# Covering a basic, greasy patch on a Planctomycetota cell division inhibitor with an 85-residue minibinder

The surface covered here mixes grease with positive charge. One target helix offers R129, L130, I131, W133 and L134. Beside it lie strand residues R8, L73, P74, I75, K76, Q94, R95, R96 and K100, and the loops G97–Y99 and V125–G128. The target is a cell division inhibitor from Planctomycetota, possibly only one domain of it. Both the structures and the rankings below are computed, and no experiment backs them.

Target sequence: MDEMTIERAPGGYRLQAECIVPRPLAEVFDFFSAAANLERITPPLVQFHVVTPQPIVMRQGLLIDYKLRIHGLPIKWQSEITAWEPQRRFVDEQRRGPYKFWRHEHLFEPCDGGTRVIDEVHYGVPGGRLIHWLAVGRDVRRIFAYRQAKLKELFA

Starting binder: NSILLSKDELDEVLDDFREIYKDHPEYQDSLEELESIIDEIKEAQKDDEGEDKLYAVARKVMMKYMRKNGRKFLIALYDYSMNNQ

Predicted structure:
Amino acid sequence: MDEMTIERAPGGYRLQAECIVPRPLAEVFDFFSAAANLERITPPLVQFHVVTPQPIVMRQGLLIDYKLRIHGLPIKWQSEITAWEPQRRFVDEQRRGPYKFWRHEHLFEPCDGGTRVIDEVHYGVPGGRLIHWLAVGRDVRRIFAYRQAKLKELFA
Amino acid sequence: NSILLSKDELDEVLDDFREIYKDHPEYQDSLEELESIIDEIKEAQKDDEGEDKLYAVARKVMMKYMRKNGRKFLIALYDYSMNNQ
């Protein structure tokens, strides 16, 4: 069973999650380098859709636009790829969206059994600790749990 | 999962909602309702019956607020996020 933690951090929270995918690093990283694949690992109820026209060439400075729904309300989200290090690491940061801030670091490491996929997210929530406790913390956990389960399914 | 919120943390909730609702005068009743709910949570924290009861009270009153006002909050949050990044 893979571990996932959410802890308080300056201005908000830090999520840390990791899992092992039984495939070589290059194969696993290439999956993430195609932005449309994010749709395949996001819970269907979110109706997550990459709006930025294809083809998308991942690089530092790239802006990616998404659409999703929360309780029937359409939400637009824009992220920027702020770091792009092929076969090792990338970072996306919210430029427009519902969080006070959102910085998602993705790390990829070879290991016995395949590739270790590490997610580290620093984020801030409007309404702070109360709103996070009430709903947002659970929602973020569910999103990343689905992501990990789906990665293992896709690469099994 | 127990939560104890300091007075400063509860005031931060109000400050965030005031900021999000600032351009939505039609939602001022919803903001005033939240102010009353925060007062209710503050009073419940004075009751020394334990964290589980505090958790249940805070969850109950906030879930009721969000059931009634959640769409207004999300609309205001969306507008706020588009203007303030």
């Amino acid at each position: 069973m893979d571990e996932m933690t959410i802890e308080r951090a300056p201005g908000g929270y830090r999520l840390q999650a990791e899992c092992i995918v039984p495939r070589p690093l290059a194969e696993v990283f290439d999956f993430f380098s195609a932005a449309a694949n994010l749709e395949r690992i996001t819970p269907p109820l979110v109706q997550f859709h990459v709006v930025t026209p294809q083809p998308i060439v991942m690089r530092q400075g790239l802006l990616i636009d998404y659409k999703l729904r929360i309780h029937g309300l359409p939400i637009k989200w824009q992220s920027e790829i702020t770091a792009w290090e092929p076969q090792r690491r990338f970072v996306d940061e919210q430029r427009r969206g519902p969080y006070k801030f959102w910085r998602h670091e993705h790390l990829f490491e070879p290991c016995d059994g395949g590739t270790r996929v590490i997610d580290e997210v620093h984020y801030g929530v409007p309404g702070g600790r109360l709103i996070h406790w009430l709903a947002v913390g659970r929602d973020v956990r569910r999103i990343f749990a689905y992501r990990q389960a789906k990665l293992k399914e896709l690469f099994a | 999962n127990s939560i104890l919120l300091s007075k400063d943390e509860l005031d931060e909730v109000l400050d965030d909602f005031r900021e999000i609702y600032k351009d939505h005068p039609e939602y001022q009743d919803s903001l005033e309702e939240l102010e009353s709910i925060i007062d209710e949570i503050k009073e419940a924290q004075k009751d020394d019956e334990g964290e589980d009861k505090l958790y249940a009270v805070a969850r109950k009153v906030m879930m009721k607020y969000m059931r009634k006002n959640g769409r207004k909050f999300l609309i205001a949050l969306y507008d706020y996020s588009m203007n303030n990044q």

In the starting model, the binder's first strand (I3, L4, L5) lay along R129, L130 and W133. On its first helix, E9 formed salt bridges with R8 and R129, while E12 and D16 did so with K100. Its long third helix ran from W133 and L134 across to L73, I75 and P98.

Each mutant below carried its substitutions together, on top of the best design so far.

## L5F, F17L and M66N

On the binder, L5 lay against R129 and L130, F17 covered I131, and M66 made slight contact with L134. The substitutions enlarged the first side chain, trimmed the second and made the third polar.

Predicted affinity decreased sharply, so the starting design remained the best. The model gave no trustworthy placement for this mutant, leaving no new contacts to interpret. Which substitution did the damage is unknown.

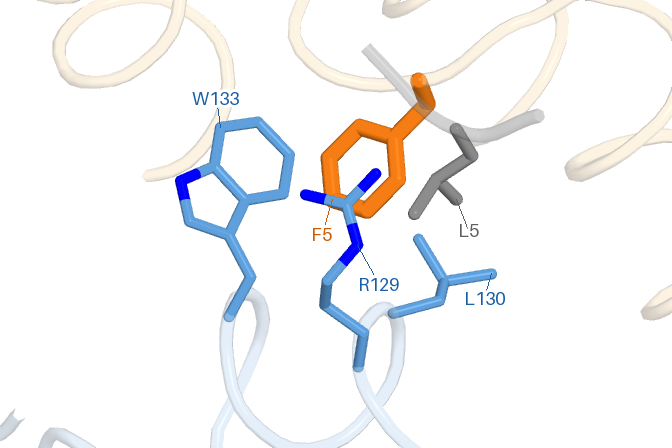
Close-up of L5F, with the old side chain in gray, the new one in orange and target residues R129, L130 and W133 in blue. The close-ups each come from a single predicted structure, whose polar contacts are dashed; the text counts only contacts that most of the models share.

## R59N, L74T and Y78N

All three sit on the binder's third helix. R59 lay against W133 but close to the target's R138, a like charge. L74 grazed I70, H71 and L73, and Y78 rested on I75 and K76.

This mutant was far superior by the score, and all three substitutions were carried forward. N59 made only slight contact with L134, T74 sat against P74, and the N78 side chain hydrogen-bonded to the backbone of K76. Swapping a bulky ring for a small polar group may have suited that exposed strand, but the trio changed together and the credit can't be divided.

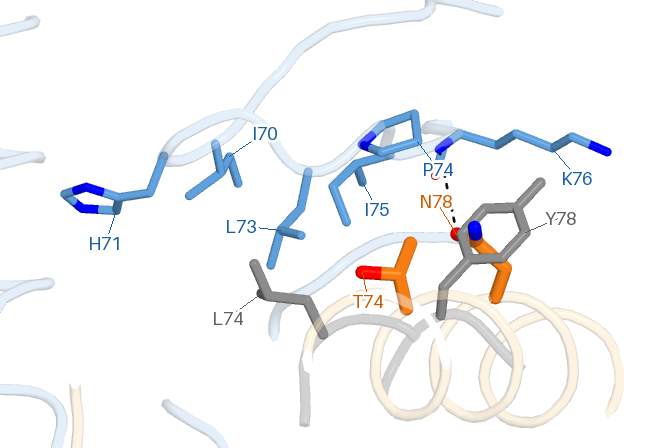
Close-up of Y78N and L74T, with target residues I70, H71, L73, P74, I75 and K76.

## L4Y, D16N and E51A

L4 held R129 through a backbone hydrogen bond. D16 paired with K100, hydrogen-bonded to the backbone of G127 and touched P126. E51, in a binder loop, hydrogen-bonded to W133.

The mutant underperformed badly in silico and was dropped. Y4 kept the backbone bond, and N16 kept hydrogen bonds to K100 and G127 but not the charge. A51 retained only a trace of contact with W133. Losing the negative charge opposite K100 is a plausible cause, though the loss at E51 could matter as well.

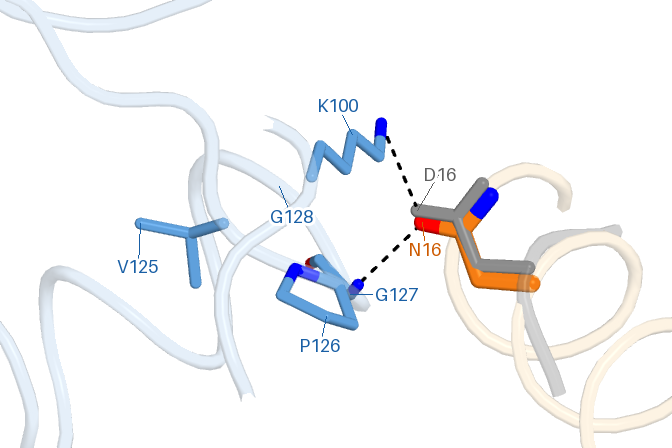
Close-up of D16N, with target residues K100, V125, P126, G127 and G128.

## A58D, N59R and R71K

A58, at the end of the binder's second strand, touched L134. The neighboring N59 did so only slightly, and R71, farther along the third helix, grazed L73.

Predicted affinity increased, a plain gain, and these three substitutions joined the earlier ones. Position 59 was thus arginine again, now lying against W133. K71 rested on L73, while D58 made only slight contact with W133. A long, cationic side chain can cover a tryptophan well, which may explain part of the gain. F17 also regained I131, and M62 regained L130.

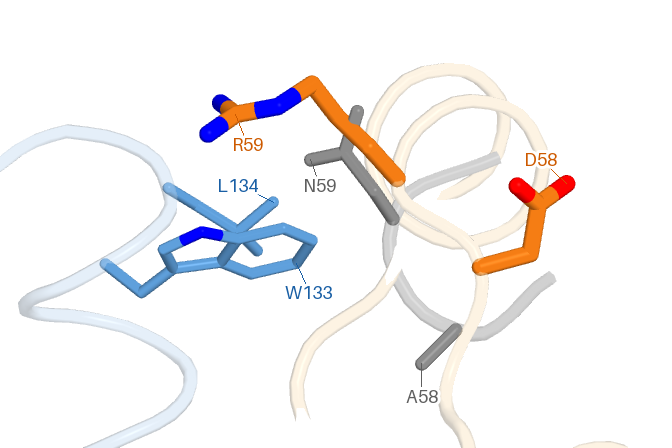
Close-up of A58D and N59R, with the old binder laid onto the new pose and target residues W133 and L134.

## D16W, T74A and Q85N

D16 still had its salt bridge to K100 and its bond to the G127 backbone. T74 touched L73, and Q85, near the binder's C-terminus, hydrogen-bonded to the backbones of G97 and Y99.

By the score, this mutant was far inferior, and the best design so far stood. W16 spread over P126, G127 and I131 but lost both polar contacts. A74 still met L73, and N85 shifted to R96. The likeliest reason is that a neutral ring cannot replace a negative charge facing K100, although the change at Q85 clouds the reading.

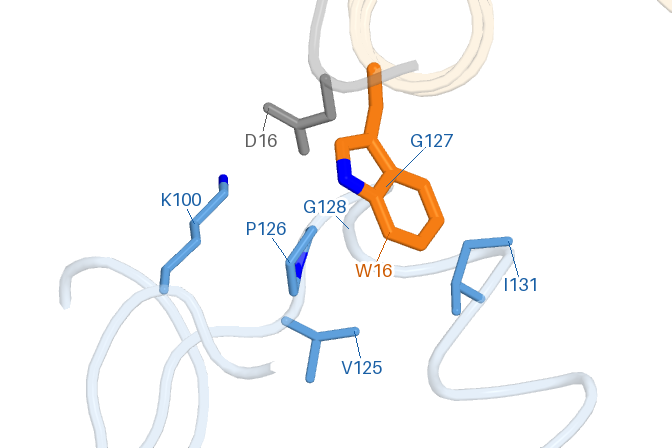
Close-up of D16W, with target residues K100, V125, P126, G127, G128 and I131.

## E9F, D58E and N78Q

E9 bridged to both R8 and R129. D58 made slight contact with W133, and N78 held the K76 backbone and touched I75.

Predicted affinity fell steeply, so nothing was kept. Again the model offered no reliable placement, and hence no contacts. D58E preserves charge and N78Q preserves the amide, so E9F, which removes a negative charge between two arginines, is the natural suspect, but only a suspect.

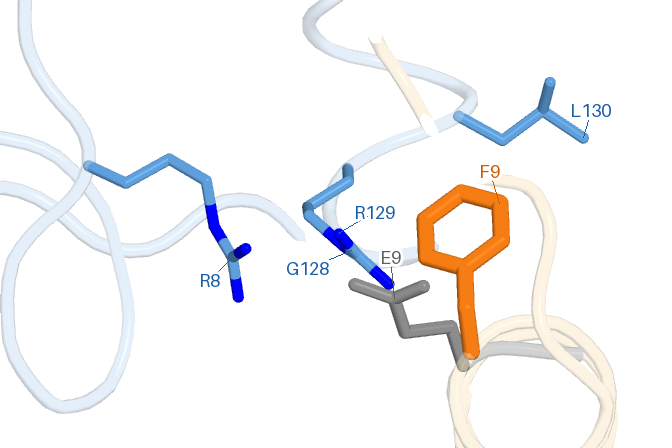
Close-up of E9F, with target residues R8, G128, R129 and L130.

## L4Y, D16L and D58R

L4 offered its backbone bond to R129, D16 its polar contacts with K100 and G127, and D58 its light touch on W133.

This one also underperformed by a wide margin and was discarded. Y4 and R58 kept their predecessors' contacts, but L16 touched only P126. E9 lost its bridge to R8 too. Leucine can offer K100 neither charge nor a hydrogen bond, which probably hurt, while D58R also brought a positive charge to an already basic region.

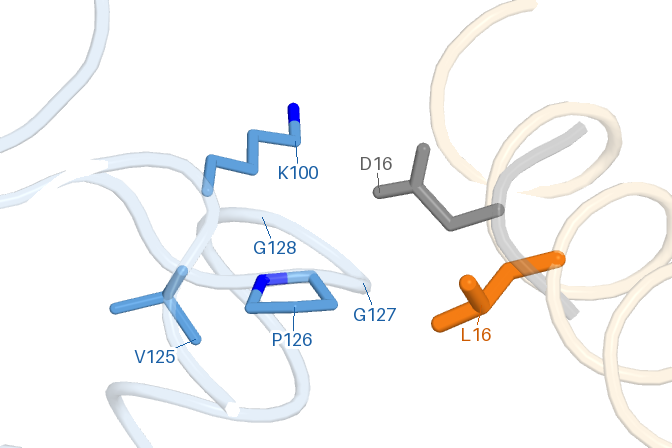
Close-up of D16L, with target residues K100, V125, P126, G127 and G128.

## D16N, V57T and S81T

D16N returned in different company. V57, on the second strand, grazed L130 and W133, and S81, on the third helix, sat against G97.

The mutant was inferior by the score, though not drastically, and the best design so far was unchanged. T57 and T81 reproduced the old contacts. N16 still hydrogen-bonded to K100 and the G127 backbone but no longer formed a salt bridge. With its partners so quiet, the lost charge at 16 is the leading explanation. M82 also lost its contact with R96.

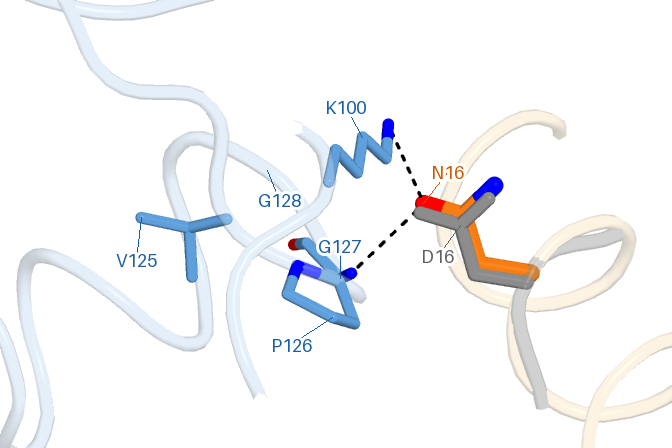
Close-up of D16N, with target residues K100, V125, P126, G127 and G128.

## S2H, L5E and S81K

S2 brushed W133, L5 lay on R129 and L130, and S81 touched G97.

Predicted affinity decreased greatly, and the mutant was rejected. E5 did form a salt bridge with R129, and K81 added a hydrogen bond to the backbone of Y99, so new polar contacts did not rescue the score. E5 gave up the contact with L130, and a charged group is a poor match for a leucine. That may be the cause, though S81K could have contributed.

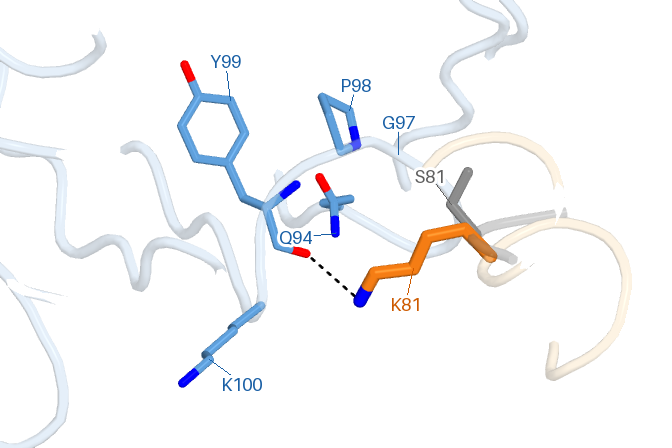
Close-up of S81K, with target residues Q94, G97, P98, Y99 and K100.

## R59K, T74L and N78Q

R59 covered W133, T74 met L73, and N78 held the K76 backbone beside I75.

Predicted affinity was essentially unchanged, so the substitutions were not adopted. K59 still lay on W133, L74 reached I70 as well as L73, and Q78 repeated both of asparagine's contacts. Each replacement kept the key character of its site, which fits the flat result.

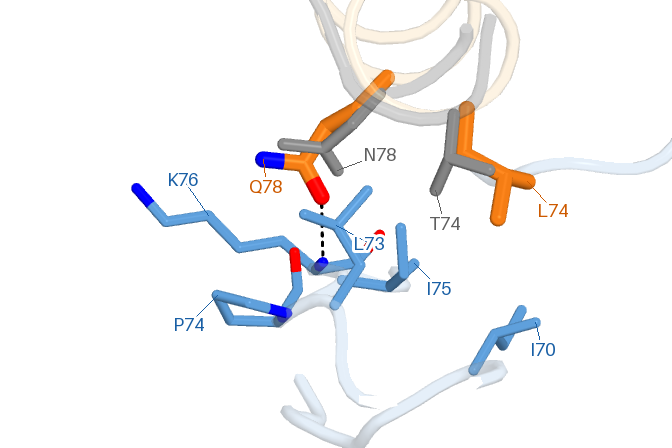
Close-up of N78Q and T74L, with target residues I70, L73, P74, I75 and K76.

## F17L, R59V and Q85E

F17 covered I131, R59 covered W133, and Q85 bonded to the backbones of G97 and Y99.

The mutant underperformed in silico by a plain margin, and the best design so far held. L17 had no lasting contact with the target, V59 still touched W133, and E85 exchanged its backbone bonds for a salt bridge with R96. The smaller side chain at 17 probably left I131 less covered, but three sites changed and the share of each is unclear.

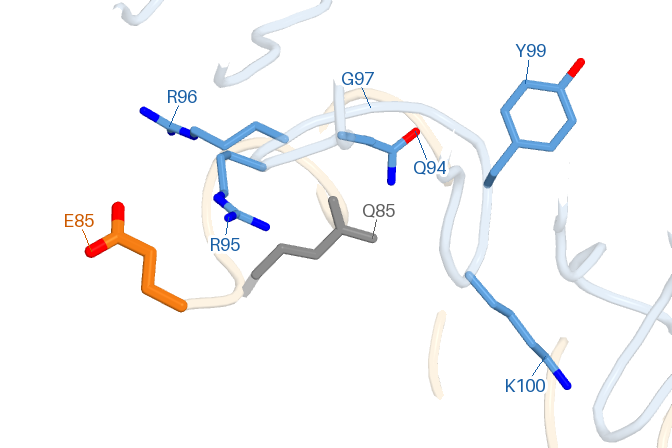
Close-up of Q85E, with target residues Q94, R95, R96, G97, Y99 and K100.

## N1Q, S2T and A44E

N1 and S2, at the binder's N-terminus, touched W133 only lightly. A44, on the second helix, had no lasting contact with the target.

By the score this was a tie, and nothing was carried forward. Q1 and T2 behaved like their predecessors, and E44 also stayed clear of the target. Mild changes at the rim and beyond it would be expected to matter little.

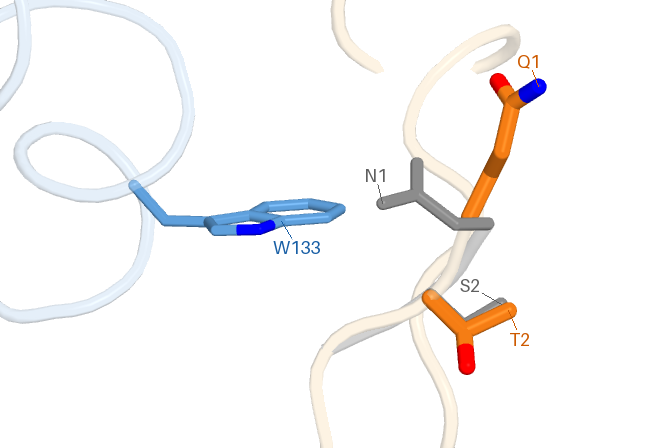
Close-up of N1Q and S2T, with target residue W133.

## I3M, L4P and M62F

I3 rested on R129 and W133, L4 gave its backbone bond to R129, and M62 sat between L130 and L134.

Predicted affinity did not move appreciably, so the best design so far stayed in place. M3 kept W133 but lost R129, P4 retained the backbone bond, and F62 still covered both leucines. All three sites stayed hydrophobic, which probably explains the tolerance.

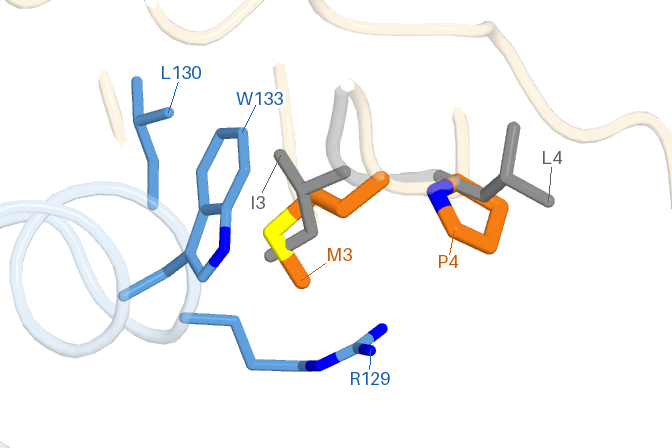
Close-up of I3M and L4P, with target residues R129, L130 and W133.

## I3L, E12I and M62E

I3 and M62 had the contacts just described, and E12 formed a salt bridge with K100.

The result was far inferior by the score, and the mutant was abandoned. L3 kept the old contacts and added L130. I12 only skimmed K100 and G128, its salt bridge gone, while E62 remained near L130 and L134. The charges were arguably misplaced twice, with one removed opposite a lysine and another set against leucines. The two effects can't be separated.

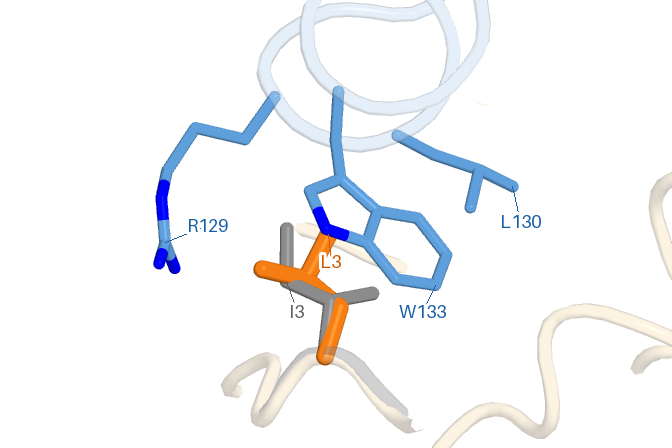
Close-up of I3L, with target residues R129, L130 and W133.

## L4I, K71T and M82F

L4 contributed its backbone bond, K71 touched L73, and M82 lay on K76 and R96 with a backbone hydrogen bond to R96.

This mutant matched the best design so far but did not replace it. I4 and T71 kept their contacts. F82 reached W77 as well as K76 and R96, but its backbone bond to R96 disappeared, as did Q85's bond to G97. The added ring contact may have offset those losses.

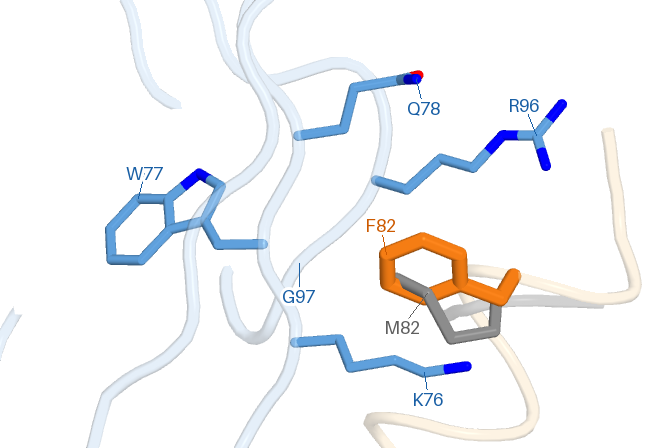
Close-up of M82F, with target residues K76, W77, Q78, R96 and G97.

## N1F, E9L and L77I

N1 grazed W133, E9 bridged to R8 and R129, and L77 sat against P98 and P126.

Predicted affinity dropped heavily, and the substitutions were set aside. F1 and I77 kept the old contacts. L9 still touched R129 but had no salt bridges, and the contacts of I3 and L4 with R129 vanished too. The missing negative charge at 9 is the most likely reason.

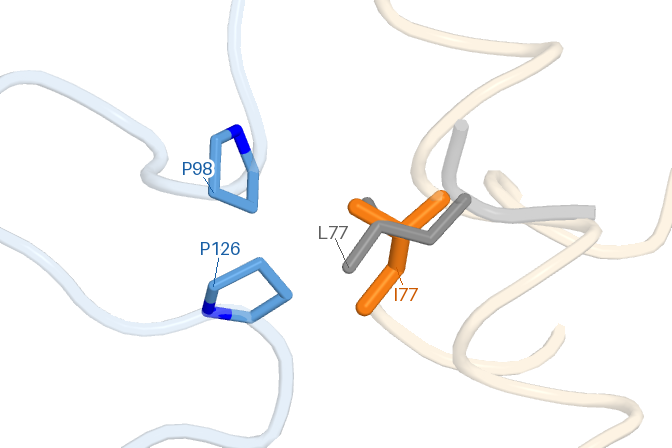
Close-up of L77I, with target residues P98 and P126.

## E9R, L77Y and Q85W

E9, L77 and Q85 began with the contacts already described: the two arginines, the two prolines, and the backbones of G97 and Y99.

In silico the mutant was outperformed by a large margin, and it was not kept. Y77 held both prolines and hydrogen-bonded to the backbones of Y99 and K100. W85 moved onto R96, losing its backbone bonds. R9 sat against R129, and placing like charges together there probably outweighed the gains at 77.

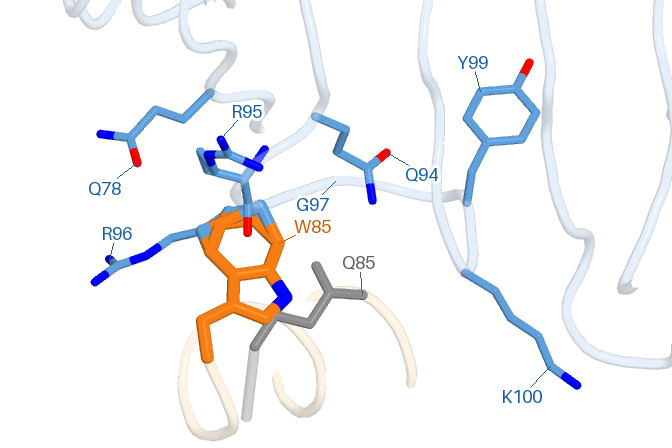
Close-up of Q85W, with target residues Q78, Q94, R95, R96, G97, Y99 and K100.

## N1D, L4I and L5M

N1 brushed W133, L4 supplied its backbone bond to R129, and L5 covered R129 and L130.

The score barely distinguished this mutant from the best design so far, which therefore stayed. D1 and I4 kept the earlier contacts, and M5 held L130 while releasing R129. Methionine is still hydrophobic, which probably suited L130 well enough.

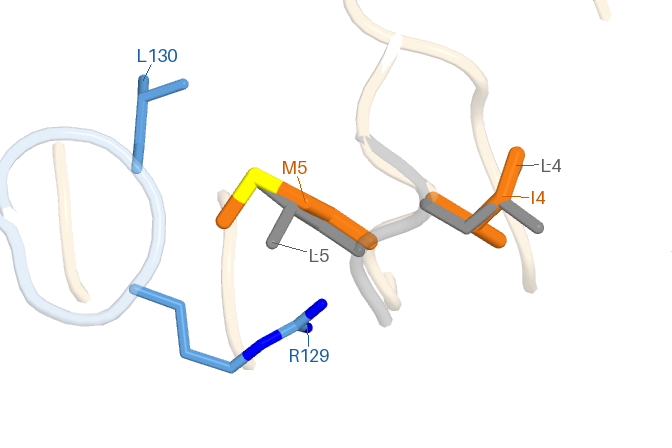
Close-up of L5M and L4I, with target residues R129 and L130.

## The best design overall

The best design was the one reached with A58D, N59R and R71K. Relative to the start it carries A58D, R71K, L74T and Y78N, with position 59 back to its original arginine. It was far superior to the start by the score, and its predicted interface is confident.

Final binder: NSILLSKDELDEVLDDFREIYKDHPEYQDSLEELESIIDEIKEAQKDDEGEDKLYAVDRKVMMKYMRKNGKKFTIALNDYSMNNQ

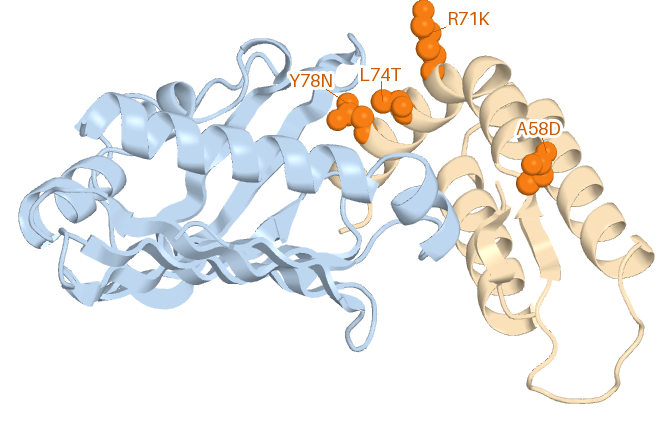
The whole final complex, with the target in pale blue, the binder in pale orange and the side chains that differ from the start as orange spheres.

## What this target wants from a binder

The predictions favor negative charge on the binder's first helix. D16 faces K100, and all four mutants that replaced it, with asparagine twice, tryptophan or leucine, ranked lower. E9 faces R8 and R129, and phenylalanine, leucine and arginine there all came with large losses. E12 also pairs with K100, but it was tested once, alongside a risky partner. None of these sites was changed alone, so the pattern is stronger than any single case.

Around L130, W133 and L134, the predictions favor hydrophobic side chains. Methionine was tolerated at 3 and 5, and phenylalanine at 62, whereas mutants with glutamate at 5 or 62 fell far behind. Position 4 works through its backbone, and isoleucine or proline served there. F17 is best left over I131, since both mutants that shortened it lost. At 59, arginine or lysine suits W133.

Farther along the third helix, a small polar or amide side chain at 78 can hold the K76 backbone, and 74 accepts threonine or leucine beside L73. Q85 is worth keeping for its bonds to G97 and Y99, though every mutant that changed it had other substitutions too. Above all, avoid trading the acids facing R8, R129 and K100 for grease or positive charge, and avoid burying a new charge against the leucines.